# Designing a minibinder against a pentatricopeptide repeat-containing protein

The target is a pentatricopeptide repeat-containing protein from Lamiales: MPISISITRYSSFLIALKTPDCSLKRLLLFSTCSSVAAENFLTHLQKDESNVEKNLDAVSAKLDSRCITQVLERCAIDKPKLGVRFFIWAALHPTYRHTSYMYEKACKLLDVERNPRVITDVIDEYRAEGFVVSVKMFKVVLNLLRAAKDANLGLWV

The starting binder is: MNLEEMSPDELIMLFIERIVRRRRRERGEDEEEEEEEVEEIIEILADMFGKDPDILRFLYRIKASQ

Predicted complex (target, then binder):
């Protein structure tokens, strides 16, 4: 992607800084990696109408709270249902588990409290696509509804 | 039926029945992992409805035995 001349000079510049504390470099790299990962997930989320979860499975980026937050922030603008699908998909990933903080963050970013139908619409899409709602998926949905405590639980079916 | 008009106790029983149904459908070699998931769901429901989790666990066991 970048021209090799630019990459070589940038790498030399970082080395020339001679910072003894790698925390600043790691913080900058972590921020950049999370943004690259988020763009990768977003690109695959916005592909054609093929199975969203299959497209997400093809992404070889690491899941972490920063990446997930950035994906949800972008989805919240105009495609909150995709944000919910991404969040559920991430929760079912074998090597990642959402914290309570992430459930609260997702609820706020996707405005579940004001529009809990975003969740029920996603469940309807899953059923129409032939997905079976597992016990684990049910738990994830309930955790989102708990985080949106003032949301209308009666909209769930 | 409008789910918003259900009492909290009716909603709890609906959720418990859905857990039992899903568990019966998913029976397999990972029953210990599924038991952990069910325990987590019971804690979530107890928190959401302000109920004692031991009561909800008891209701689950009754429904699961039917």
């Amino acid at each position: 992607m970048p021209i090799s001349i630019s990459i070589t000079r940038y790498s030399s510049f970082l080395i020339a800084l001679k910072t003894p504390d790698c925390s600043l470099k790691r913080l900058l790299l972590f921020s950049t990696c999370s943004s690259v990962a988020a763009e990768n997930f977003l690109t695959h989320l916005q592909k054609d109408e093929s199975n969203v979860e299959k497209n997400l499975d093809a992404v070889s980026a690491k899941l972490d709270s920063r990446c997930i937050t950035q994906v949800l922030e972008r989805c919240a603008i105009d495609k909150p249902k995709l944000g919910v699908r991404f969040f559920i998909w991430a929760a079912l990933h074998p090597t990642y588990r959402h914290t309570s903080y992430m459930y609260e963050k997702a609820c706020k970013l996707l405005d579940v409290e004001r529009n809990p139908r975003v969740i029920t619409d996603v469940i309807d899409e899953y059923r129409a696509e032939g997905f079976v709602v597992s016990v684990k998926m049910f738990k994830v949905v309930l955790n989102l509804l708990r985080a949106a405590k003032d949301a209308n639980l009666g909209l769930w079916v | 039926m409008n789910l918003e008009e259900m009492s909290p106790d009716e909603l709890i029983m609906l959720f418990i029945e859905r857990i039992v149904r899903r568990r019966r459908r998913e029976r397999g070699e990972d029953e210990e992992e599924e038991e952990e998931e069910v325990e987590e769901i019971i804690e979530i429901l107890a928190d959401m409805f302000g109920k004692d989790p031991d009561i909800l666990r008891f209701l689950y066991r009754i429904k699961a035995s039917q």

Every structure and binding outcome described here is computed, not measured.

## Helix 2 and the amino terminus

When M48G is introduced, the predicted complex is far weaker. The binder's Met48 rests against the target's Arg146, and with glycine there is no reliable docking pose. Glycine removes the side chain and favors helices poorly, so both packing and helix stability may suffer.

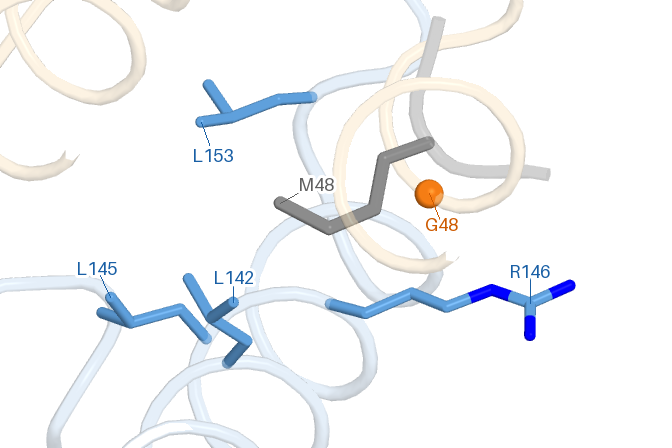
M48G near target Leu142 and Arg146, with the old side chain gray, the new residue orange and target residues blue. These views use one predicted model apiece and draw its polar contacts as dashes; the text goes by what most predictions agree on, which may be fewer bonds.

With E40F installed, the design is expected to be a far inferior binder. Its Glu40 forms salt bridges with the target's Arg97 and Lys139. An uncharged phenyl ring can replace neither, which probably explains why the variant cannot be placed with confidence.

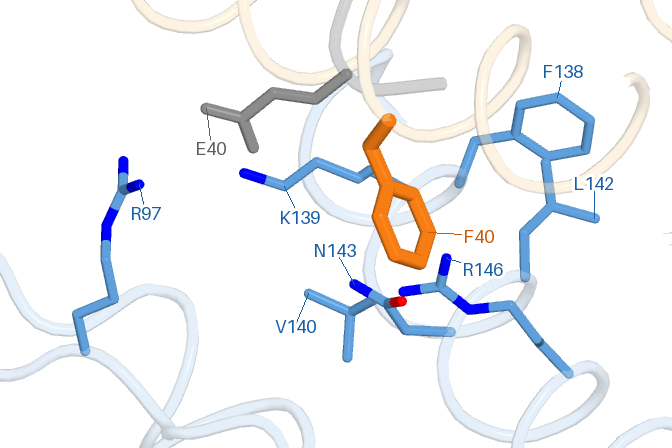
E40F, laid onto the earlier pose, near target Arg97 and Lys139.

Following E40W, the modelled complex shows severely impaired binding, and its geometry is again uncertain. Tryptophan offers a broad surface but no negative charge, suggesting that aromatic bulk is no substitute for an acid at this basic patch.

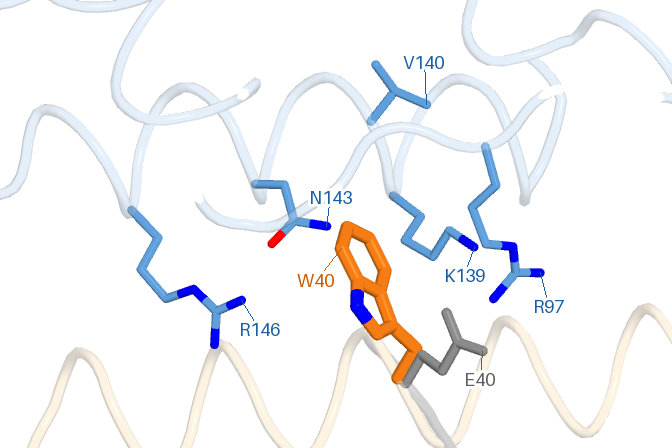
E40W, laid onto the earlier pose, near target Arg97 and Lys139.

Carrying E4Q and L45F, the binder is predicted to attach much less firmly. Its Glu4 has no steady partner, whereas its Leu45 touches the target's Leu142. Phenylalanine may crowd that contact, but the variant has no dependable pose, and neither change is tested alone.

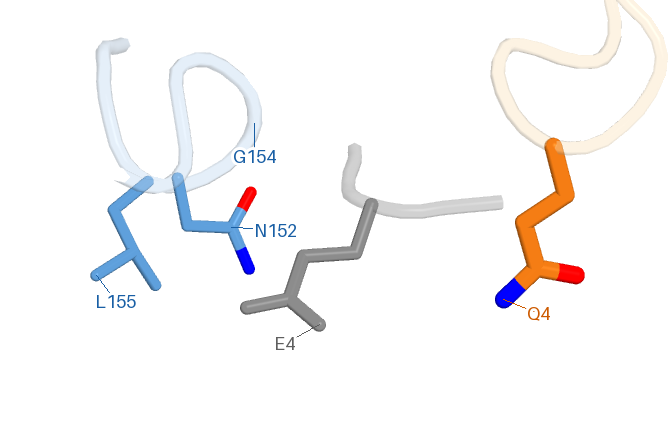
E4Q, laid onto the earlier pose, near target Asn152 and Leu155.

With D47Q, computed binding deteriorates relative to the best design so far, still the starting sequence. The binder's Asp47 forms a salt bridge with the target's Arg146. Glutamine keeps the packing and makes a hydrogen bond, so the lost charge is the likely cost, although contacts also shift elsewhere.

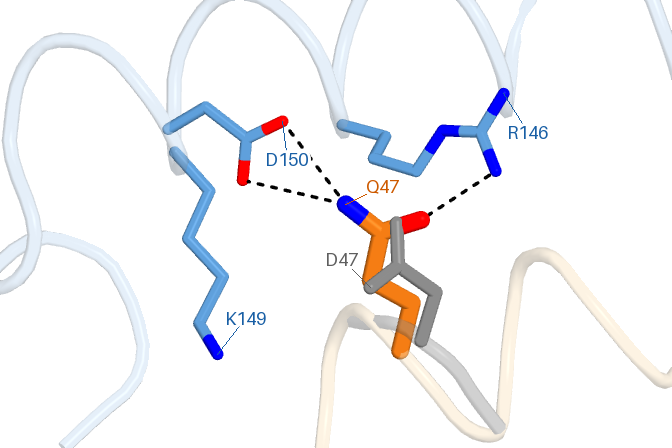
D47Q beside target Arg146, Lys149 and Asp150.

When E4H is introduced, the predicted complex is about as tight as before. Histidine in this binder loop reaches the target's Val157, where glutamate has no steady contact. The added contact brings no evident benefit, and Glu4 stays.

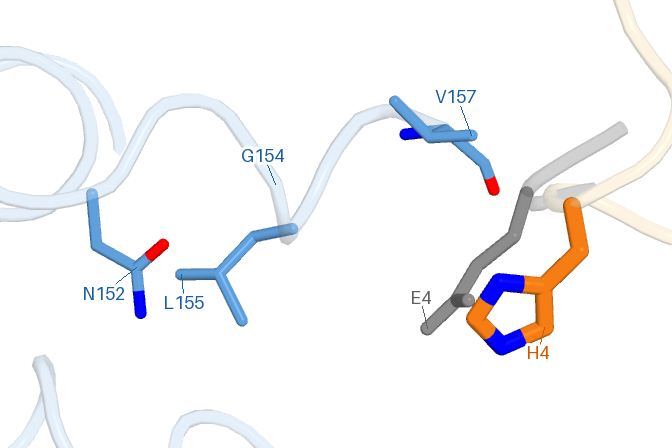
E4H near target Leu155 and Val157.

## The face of helix 1

With R22L installed, the design is expected to be a superior binder. Its Arg22 hydrogen-bonds to the backbone of the target's Val133, but also lies near the target's positively charged Arg127. Leucine gives up the bond while still touching target Val135 and Phe138. Relief of repulsion and a better match to these nonpolar neighbors plausibly outweigh the loss. R22L is carried forward.

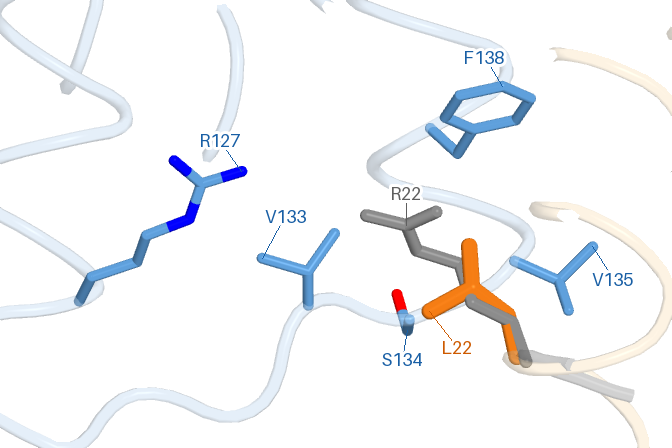
R22L among target Arg127, Val133, Val135 and Phe138.

Following L11K, the modelled complex shows greatly impaired binding. The binder's Leu11 has no steady target contact in this design, and the variant yields no trustworthy pose, so the contacts do not explain the result.

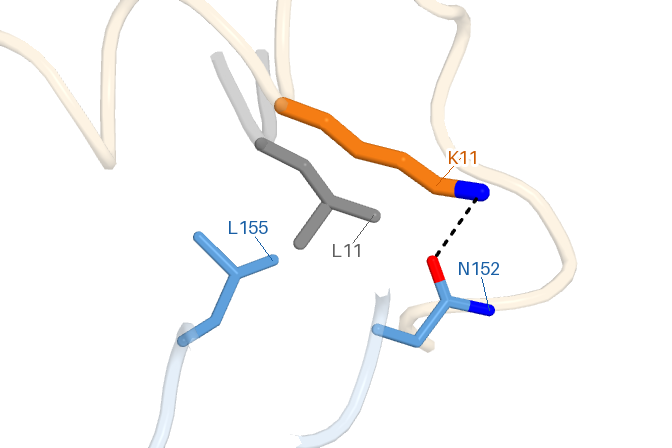
L11K near target Asn152 and Leu155.

Carrying L22F and R25L, the binder is predicted to attach less firmly. Its Phe22 adds contact with target Val133, while its Leu25 settles against target Val132, which the arginine only grazes. Meanwhile, the binder's Arg18 loses contact with target Phe138. The larger ring may disturb neighboring packing, but either change could be responsible.

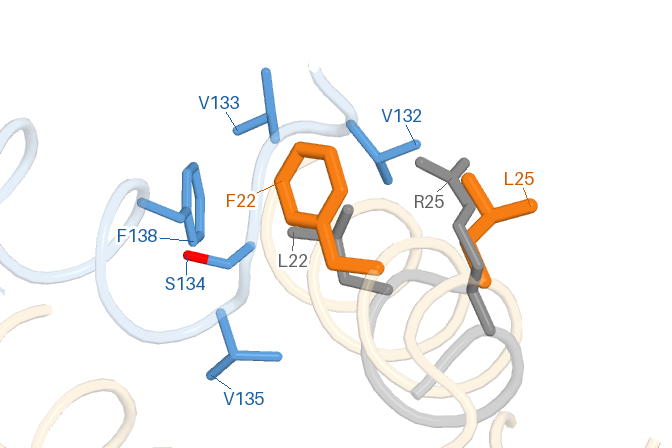
L22F and R25L beside target Val132, Val133 and Phe138.

With F15Y, computed binding improves over the best design so far. Like phenylalanine, the binder's Tyr15 lies against target Phe138 and Leu142, but it trades contacts with Trp156 and Val157 for Gly154 and Leu155. It also hydrogen-bonds to the target backbone at Ala151, Gly154 and Leu155, and the binder's Leu3 and Leu14 now meet target Leu155. The hydroxyl probably anchors this stretch while the ring preserves hydrophobic packing. F15Y is kept.

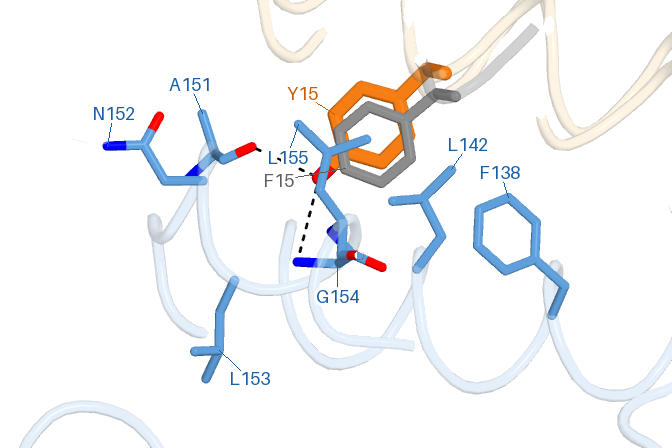
F15Y among target Phe138, Leu142, Ala151, Gly154 and Leu155.

## Around target Val135 and Lys139, and out to helix 3

When E37Q is introduced, predicted binding is essentially no different. Glutamine preserves the binder's packing against target Lys136 and Lys139, and replaces the salt bridge to Lys139 with a hydrogen bond. Charge appears dispensable here, though the change is not adopted.

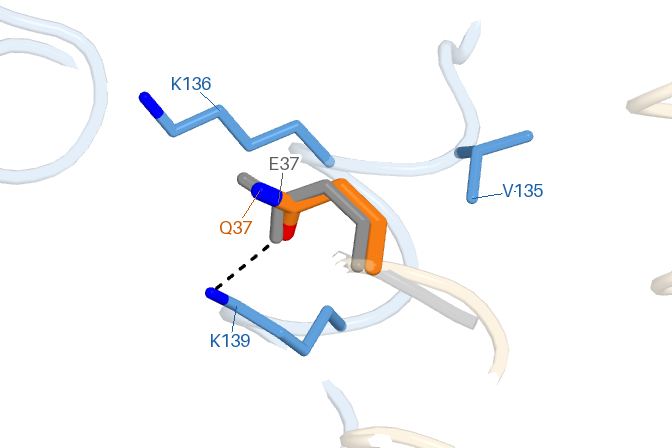
E37Q beside target Lys136 and Lys139.

With D54E installed, the design is expected to be a roughly equivalent binder. Neither acid makes steady contact with the target from this position in helix 3, so the extra length has little to act on. Asp54 stays.

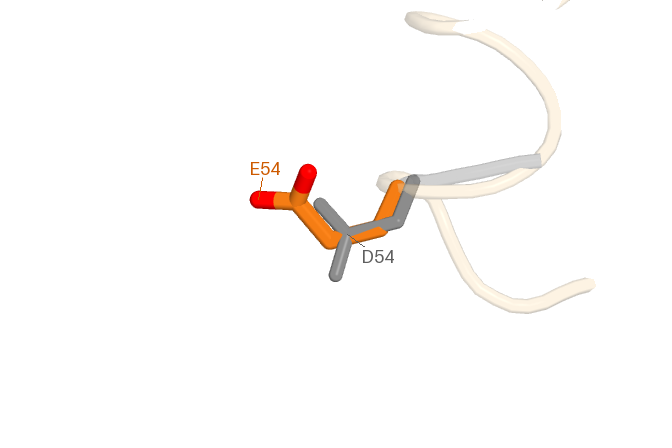
D54E, with no target residue close enough to be drawn.

Following L22H, the modelled complex shows impaired binding. Histidine keeps leucine's contact with target Phe138 and adds a hydrogen bond to the target's Val133 backbone. Among other shifts, however, the binder's Leu45 and Met48 lose contact with target Leu142. Both arginine and histidine make this bond yet trail leucine, suggesting that nonpolar fit matters more at position 22.

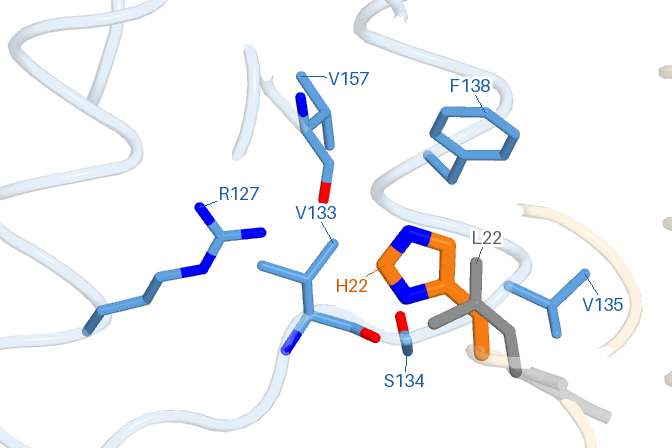
L22H near target Val133 and Phe138.

Carrying E37Y, the binder is predicted to attach with about equal firmness. Tyrosine gives up glutamate's contacts with target Lys139 but hydrogen-bonds to target Lys136 and still lies against it. The exchange seems to balance out, and Glu37 is retained.

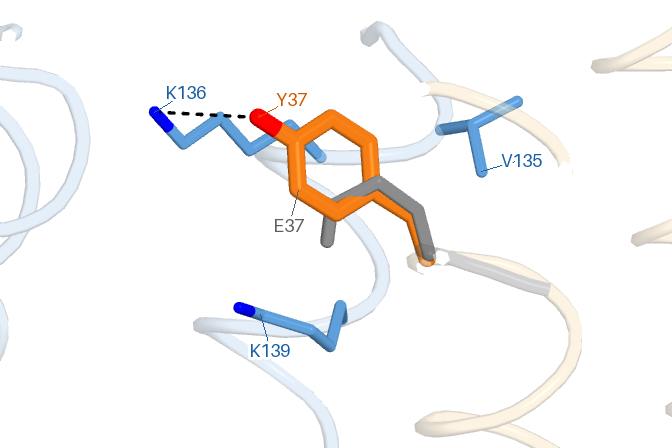
E37Y beside target Lys136 and Lys139.

With E34L, computed binding improves over the best design so far. The binder's Glu34 has no steady partner, whereas leucine reaches the target's Val135. Covering this valine with a nonpolar side chain probably extends the hydrophobic interface. E34L joins R22L and F15Y.

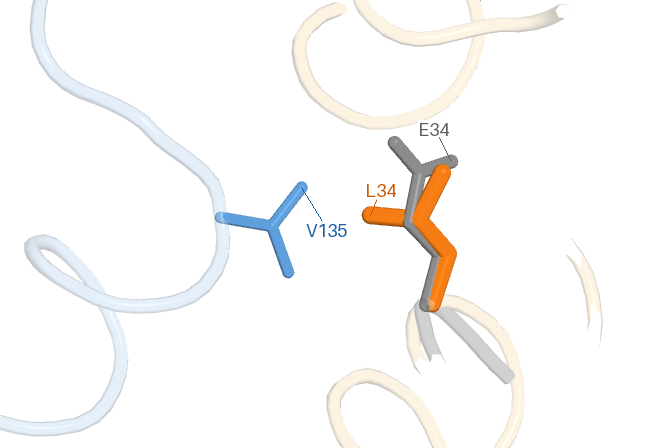
E34L beside target Val135.

## Around target Arg146, Asn152 and Arg97

When V38I and M48D are introduced, the predicted complex is far weaker. Binder position 38 only brushes target Val135 with either side chain. The binder's Met48 touches target Leu142, Arg146 and Ala151, but aspartate keeps only Arg146 and forms no salt bridge. Lost methionine packing is the likelier cause, consistent with M48G, although this variant does not separate the changes.

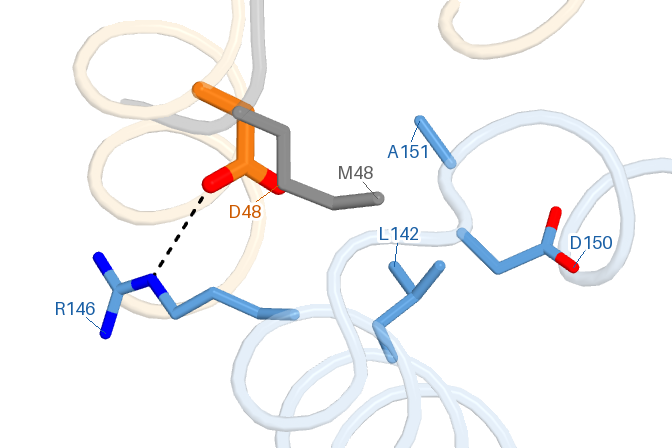
M48D near target Leu142, Arg146 and Ala151.

With L11K and E43L installed, the design is expected to be a superior binder, and both changes are kept. The binder's Leu11 by now touches target Leu155, and lysine preserves that contact while adding a hydrogen bond to target Asn152. Binder position 43 only skims target Arg146, before and after. Elsewhere, binder Arg25 bonds to the target's Val133 backbone, and binder Glu33 pairs with target Lys136.

The earlier variant with L11K alone is predicted to bind far worse. Tyr15 may since have created a setting that suits lysine, but Leu34 and Leu43 also distinguish the two designs, so neither new change can take sole credit.

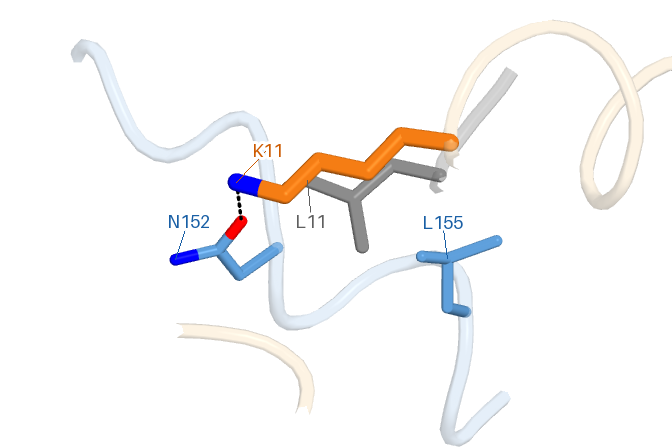
L11K beside target Asn152 and Leu155.

Following E40D, the modelled complex shows essentially unchanged binding. The shorter acid keeps the salt bridge to target Lys139 but loses the one to Arg97. Together with the aromatic variants, this suggests that an acid paired with Lys139 suffices. Glu40 stays.

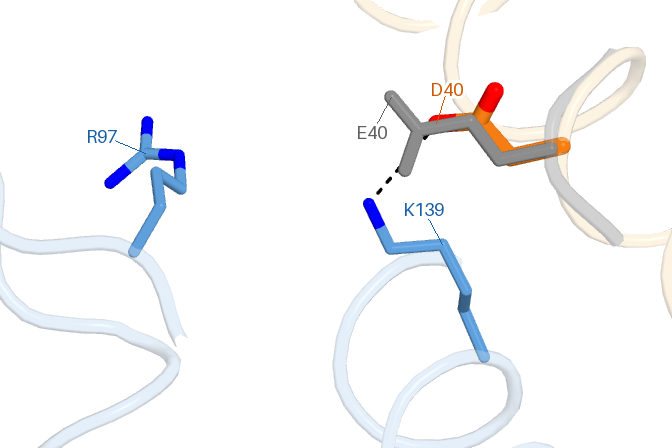
E40D near target Arg97 and Lys139.

## The interface as a whole

The best design overall carries L11K, F15Y, R22L, E34L and E43L, and is predicted to bind far better than the start, with a confidently modelled interface. Its sequence is: MNLEEMSPDEKIMLYIERIVRLRRRERGEDEEELEEEVEEIILILADMFGKDPDILRFLYRIKASQ

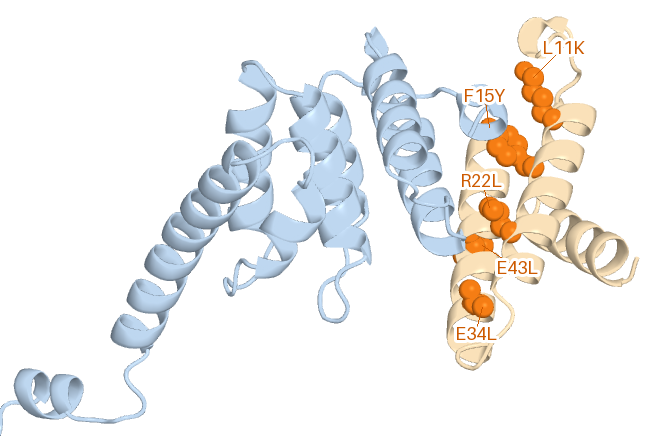
The final complex, with the target pale blue, the binder pale orange and side chains that differ from the start as orange spheres.

The predictions favor a binder that covers the target's Val135, Phe138, Leu142 and Leu155 with nonpolar groups. On helix 1, they favor tyrosine at 15, which combines packing with backbone hydrogen bonds, and leucine at 22. On helix 2, they favor leucine at 34 and methionine at 48, with acids at 40 and 47 facing target Lys139 and Arg146. Binder position 37 tolerates glutamine or tyrosine, while Lys11 is supported only alongside Leu43 in the later design.

The changes to avoid, by the same predictions, are aromatic residues at 40, loss of charge at 47, glycine and probably aspartate at 48, and arginine or histidine at 22. Phenylalanine at 22 or 45 is also suspect, although each is tested only with a second change.